# A helical minibinder against an apolipoprotein D and lipocalin family protein

A tryptophan, set in a loop among leucine, proline and phenylalanine residues, was the most distinctive feature of this site on an apolipoprotein D and lipocalin family protein. Beside that hydrophobic loop lay more polar strands.

Target sequence: MKWLIPVLFCCLLSSFKLPNATVEKVDLSQYAGTWYSLYSIPSSYDKGSRETTGKYTWNKSGYYDVVTSYKKPGSEEVHAISSKVYQVPGTNNAQMKAQFLWPFKIDYWVIELASDYSYVVVGHPEHKFLFIMSRKKSIDRKLYSDIVARCEARGYDVSKLTCQNHKE

Starting binder, 71 residues: MSLYEVFYELIKDEEVMDLVIELMERLSFDEMQEIEKIIGNKVYEESKKNGIEAARKLLIYYLKEVLKAVQ

Every structure and binding outcome described here was computed, not measured.

Initially, binder helix 1 met the target's P103 and F104, helix 2 reached from its Y45 to its H79 and L101, and helix 3 spanned its K84 and W102. Each candidate carried substitutions in the binder and was compared with the reference, the best design up to that point.

## F29->I

Binder F29, in helix 3, lay against the target's K84, Q99 and F100, and made a backbone hydrogen bond to S82. Computationally, the isoleucine candidate bound less favorably than the reference. I29 touched only target S82, S83 and K84, suggesting that its short, branched side chain could not cover the same surface.

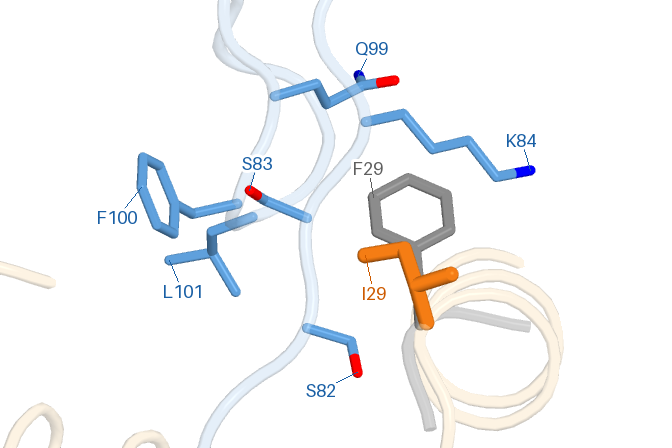
F29->I near target S82, K84, Q99 and F100, with the old side chain gray, the new one orange and target residues blue. In every panel, a dashed line is a polar contact in that particular model; the text follows the consensus of the predictions, so the two can differ.

## I11->F + V20->K + E25->Y

Binder I11 touched target F104, V20 touched L101, and E25 hydrogen-bonded to Y70, lay against H79 and formed a salt bridge with K72. With these substitutions, the predicted verdict was severe impairment. No reliable complex emerged, so none could be blamed individually.

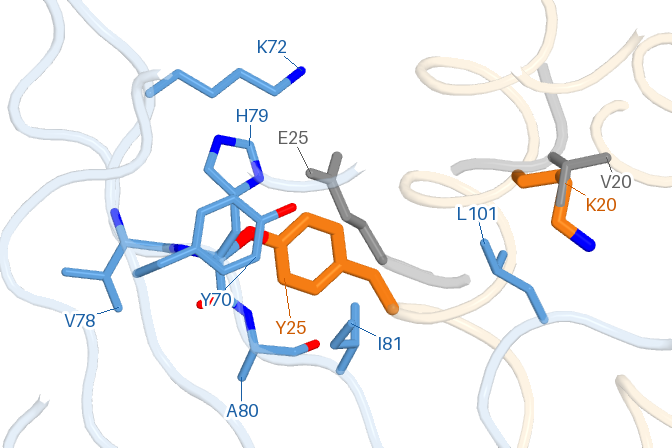
E25->Y and V20->K, with target Y70, K72, H79 and L101.

## F29->K

Lysine replaced the binder ring lying beside target K84, Q99 and F100. Predicted binding was greatly diminished. K29 touched target S82 and K84 and hydrogen-bonded to the F100 backbone, but missed Q99, while binder I21 lost target Y45. A slender chain probably replaced the ring poorly.

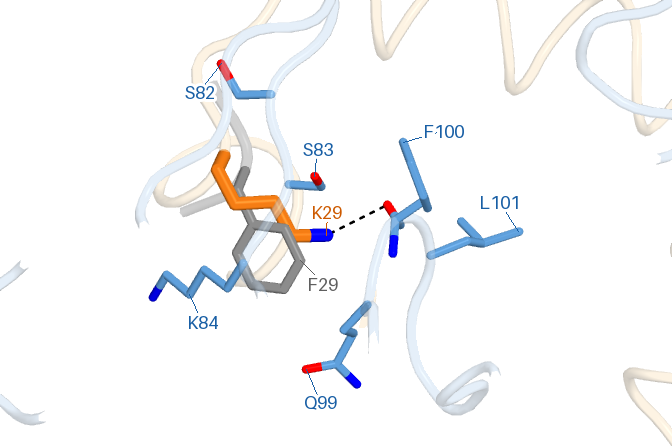
F29->K among target S82, K84, Q99 and F100.

## D30->K

Binder D30, in helix 3, formed a salt bridge with target K84. The candidate was predicted to bind more weakly than the reference. K30 found no lasting partner, and binder F29 gained target S83 but lost F100 and its S82 hydrogen bond. Removing the charge pair was the likely cost.

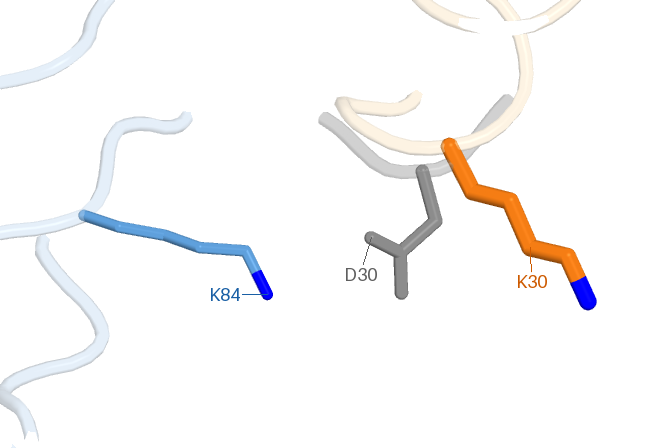
D30->K beside target K84.

## F29->R

Arginine replaced the binder phenylalanine facing target K84, Q99 and F100. Predicted affinity was maintained, and the reference stayed. R29 touched target S83, K84 and Q99 despite the like charge of K84, while contacts shifted along helices 1 and 2. Its flat guanidinium group perhaps imitated a ring as lysine could not.

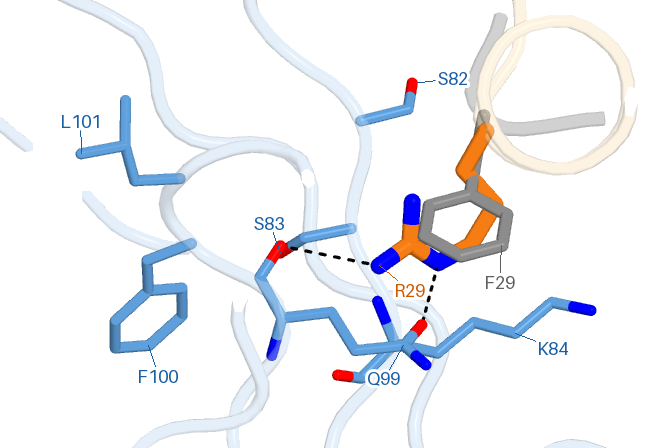
F29->R among target S83, K84 and Q99.

## Y8->M + M17->W + E25->L

Binder Y8 rested on target F104, M17 on Y45, and E25 bonded to Y70 and K72. Computationally, this candidate compared very unfavorably with the reference. Its placement was too uncertain to interpret, although leucine could not have made glutamate's polar bonds.

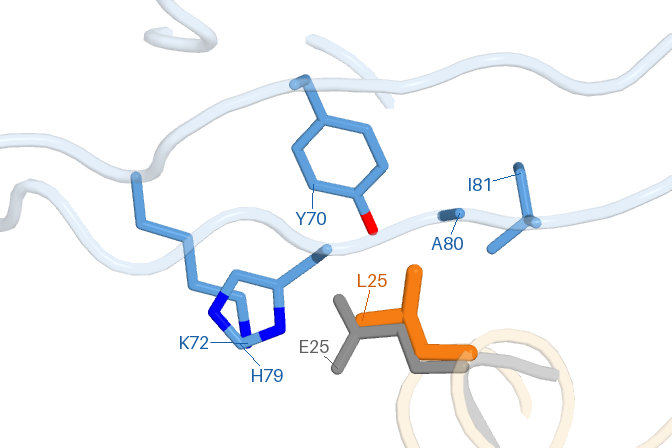
E25->L near target Y70, K72 and H79, with the candidate laid onto the earlier design's pose.

## M32->F

Binder M32, in helix 3, only grazed target L101. The predicted verdict was improvement, and this candidate became the reference. F32 settled against L101, probably because a broad ring covered the leucine better. Binder K37 gained target W102, while some contacts disappeared, including the hydrogen bond from binder F29 to target S82.

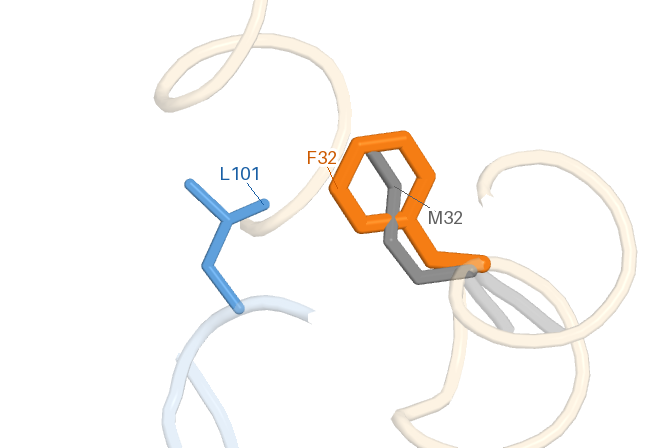
M32->F beside target L101.

## V20->I + I21->L + D30->T

Binder V20 touched target L101, I21 brushed Y45 and Y70, and D30 paired with K84. Predicted binding fell sharply. I20 kept L101 and L21 remained marginal, but T30 had no stable partner, and binder E25 lost its bridge to target K72. Losing both charge pairs plausibly contributed.

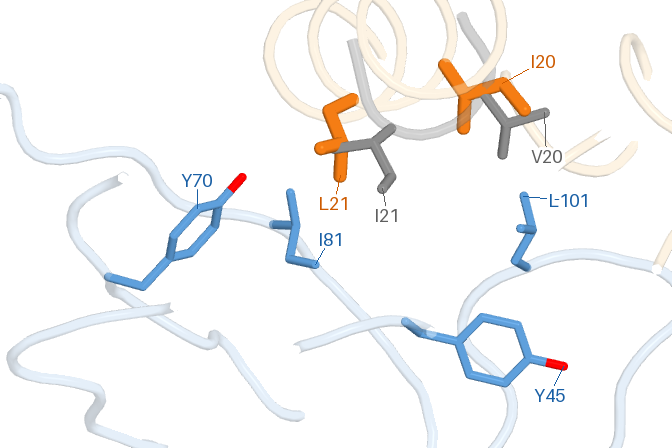
I21->L and V20->I, with target Y45, Y70, I81 and L101.

## L3->A

In the reference, binder L3 of helix 1 leaned on target W102. The candidate and the reference were predicted to bind about equally, so the leucine stayed. A3 made no persistent contact, but binder Y4 and F7 picked up target P103, possibly compensating.

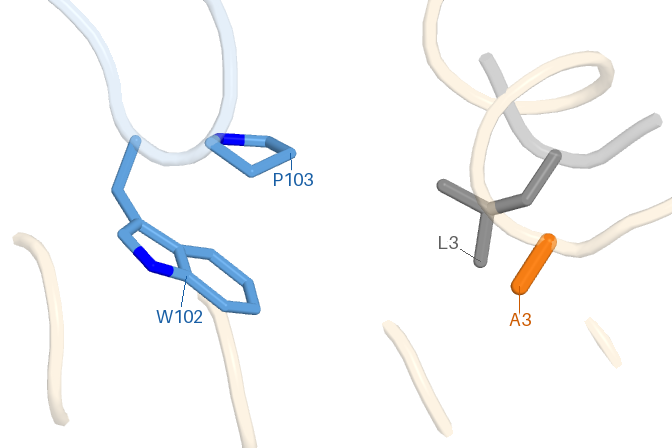
L3->A near target W102 and P103.

## E36->M

Binder E36, in helix 3, touched target L101 and W102 and hydrogen-bonded to the W102 backbone. Predicted affinity increased, and the substitution was carried forward. M36 touched only L101, while binder Q33 gained hydrogen bonds to the target backbone at F100 and W102. A nonpolar side chain probably suited the leucine better than a carboxylate, which is costly to strip of water.

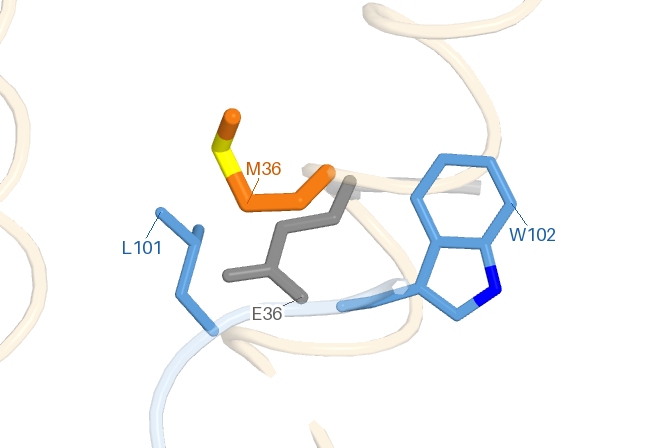
E36->M beside target L101 and W102.

## L3->Q + E25->F + K37->P

Binder L3 and K37 touched target W102, while E25 bonded to Y70, H79 and K72. Computationally, the candidate bound far less favorably than the reference. It took a different pose, with F25 against target P42, F129 and F131, and Q3 and P37 largely disengaged. Lost polar bonds or proline's disruption of helix 3 could have been responsible.

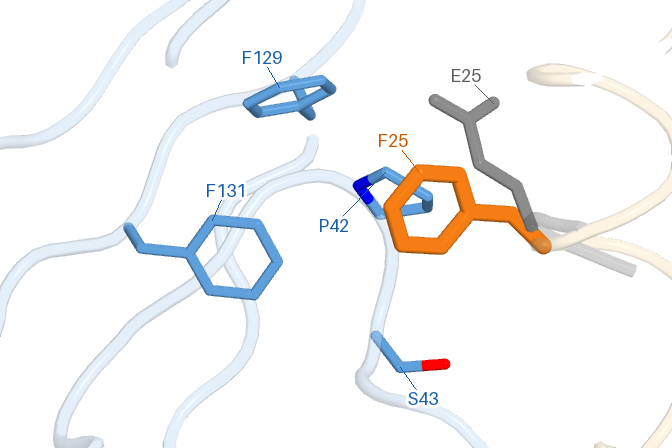
E25->F near target P42, F129 and F131, with the old binder laid onto the new pose.

## F29->W

Binder F29 now lay across target S82, S83, K84 and Q99. With tryptophan, the predicted verdict was no real change, and the reference stood. W29 kept those neighbors and added a hydrogen bond to the Q99 backbone. Either ring apparently covered this patch adequately.

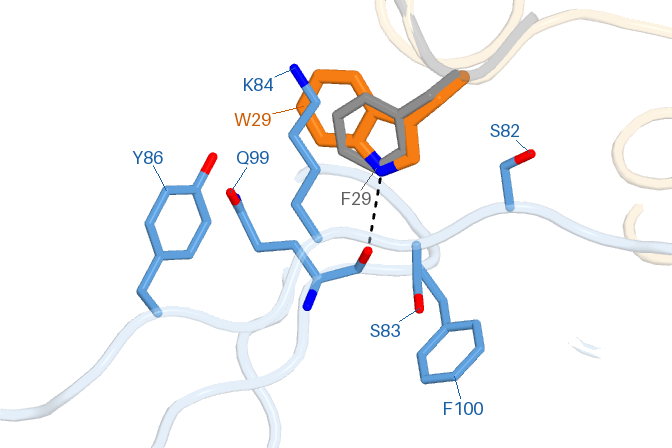
F29->W among target S82, S83, K84 and Q99.

## Q33->D

Binder Q33, in helix 3, hydrogen-bonded to the target backbone at F100 and W102. Predicted binding was preserved, leaving the reference in place. D33 merely skimmed target Q99 and W102, so those bonds seemed dispensable, or were offset by shifts in helix 1.

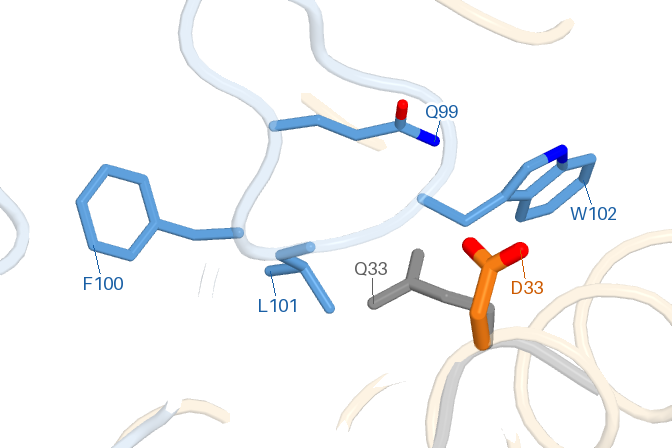
Q33->D near target Q99, F100 and W102.

## F29->N

Asparagine replaced the binder ring spanning target S82, S83, K84 and Q99. This candidate was predicted to bind more weakly than the reference. N29 hydrogen-bonded to the S82 backbone and touched S83, but reached neither K84 nor Q99. The bond apparently did not repay the lost coverage.

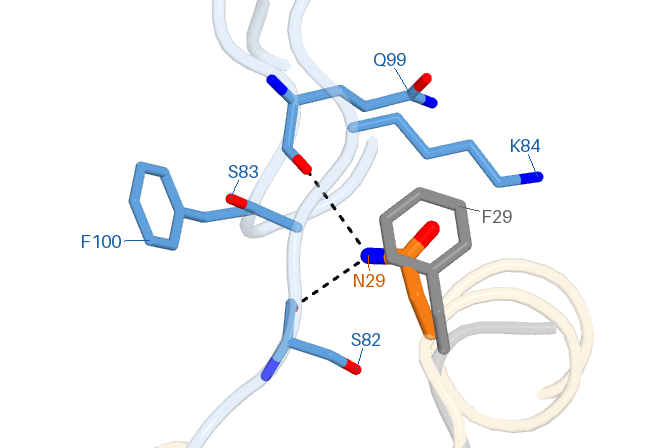
F29->N among target S82, S83, K84 and Q99.

## N41->Q

Binder N41, in helix 3, made only glancing contact with target W102. Predicted affinity held level, and the reference was unchanged. Q41 had no consistent partner, so neither amide seemed to contribute much.

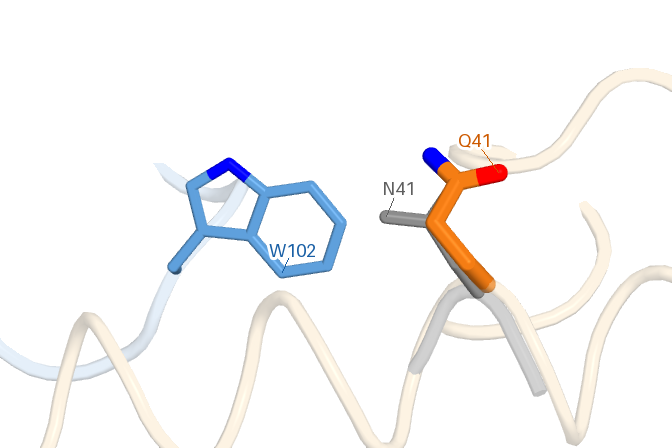
N41->Q near target W102.

## F7->M + Q33->N + N41->H

Binder F7 touched the target loop from L101 to F104, Q33 bonded to its backbone, and N41 grazed W102. Computationally, the candidate bound more favorably and became the reference. M7 retained target P103 and F104, N33 kept the backbone bonds, and both N33 and H41 rested against W102. Fuller enclosure of the tryptophan may have helped, but no single substitution could be credited.

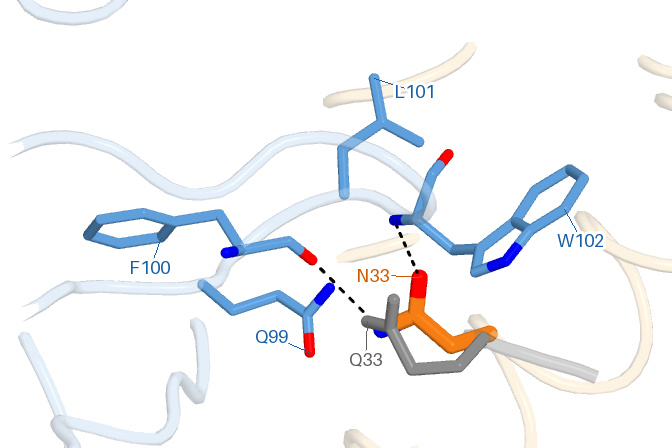
Q33->N beside target F100, L101 and W102.

## M17->Y + D30->W + K37->V

Binder M17 touched target Y45, D30 paired with K84, and K37 lay against W102. The predicted verdict was heavy impairment. No trustworthy arrangement was found, so the loss of the acid at position 30 was only one possible cause.

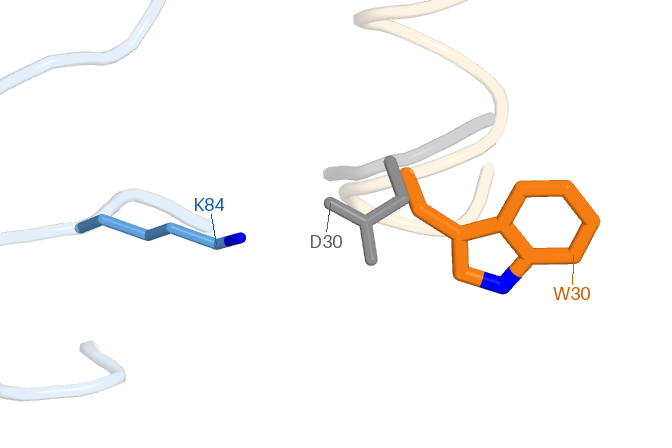
D30->W near target K84, with the candidate laid onto the earlier design's pose.

## Y8->F + E25->Q + K37->N

Binder Y8 touched target F104, E25 bonded to Y70, H79 and K72, and K37 touched W102. Predicted binding was diminished. F8 and N37 kept their partners, and Q25 kept the hydrogen bonds but lacked the K72 salt bridge. That pointed to the charge, without isolating it.

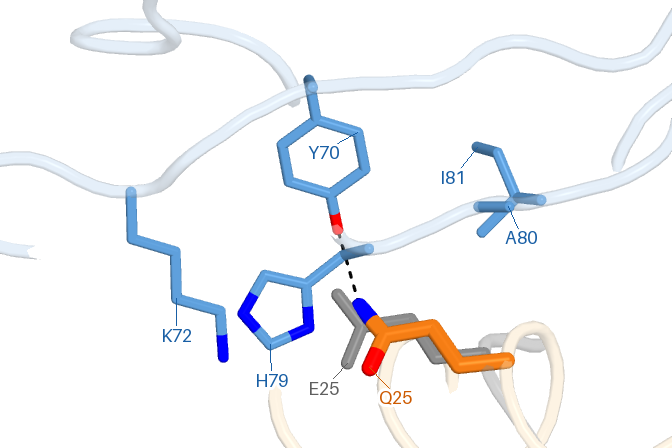
E25->Q among target Y70, K72 and H79.

## L3->F + V20->W + F29->S

Binder L3 touched target W102, V20 touched L101, and F29 covered S82, S83, K84, Q99 and F100. The candidate was predicted to bind much more weakly than the reference. F3 and W20 still met the loop, but S29 reached only S82. Binder F32 lost target L101, and N33 lost its backbone bonds. The small serine was a plausible cause, though not the only one.

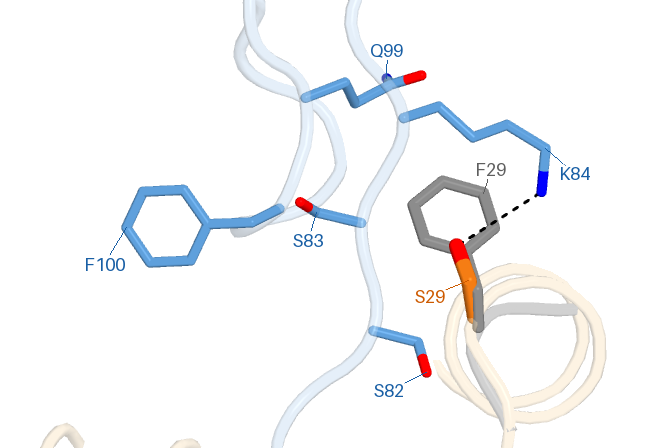
F29->S among target S82, K84, Q99 and F100.

## The resulting design

The best design carried F7->M + M32->F + Q33->N + E36->M + N41->H. It was predicted to bind far better than the start, with a confidently modelled interface.

Final binder: MSLYEVMYELIKDEEVMDLVIELMERLSFDEFNEIMKIIGHKVYEESKKNGIEAARKLLIYYLKEVLKAVQ

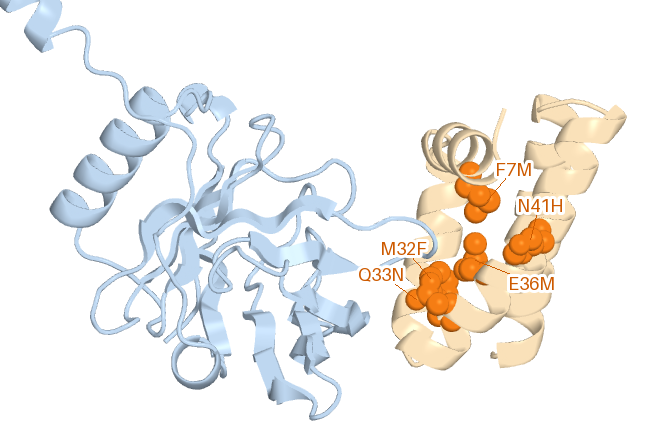
The final complex, with the target pale blue, the binder pale orange and side chains differing from the start as orange spheres.

## What the target wanted from a binder

The predictions favored nonpolar cover for the target's loop. Binder F32 and M36, each beneficial as a single substitution, joined V20 and M24 around target L101. Binder Y4, M7, Y8 and I11 covered target F104. Binder L3, N33, K37 and H41 surrounded target W102, although positions 3, 33 and 41 each tolerated a substitution that gave up contact.

On the strands, the predictions favored a large side chain with a flat group at binder position 29. Phenylalanine, tryptophan and arginine all reached target Q99 and fared similarly, whereas isoleucine, asparagine and lysine missed it and fared worse.

They also favored acids opposite the target's lysines: binder D30 facing K84, and binder E25 facing K72 while hydrogen-bonding to Y70 and H79. Every candidate lacking either acid lost predicted affinity, though only D30->K was tested alone. The changes to avoid were removing those acids, shrinking position 29 or placing lysine there, and returning a carboxylate to position 36 beside target L101.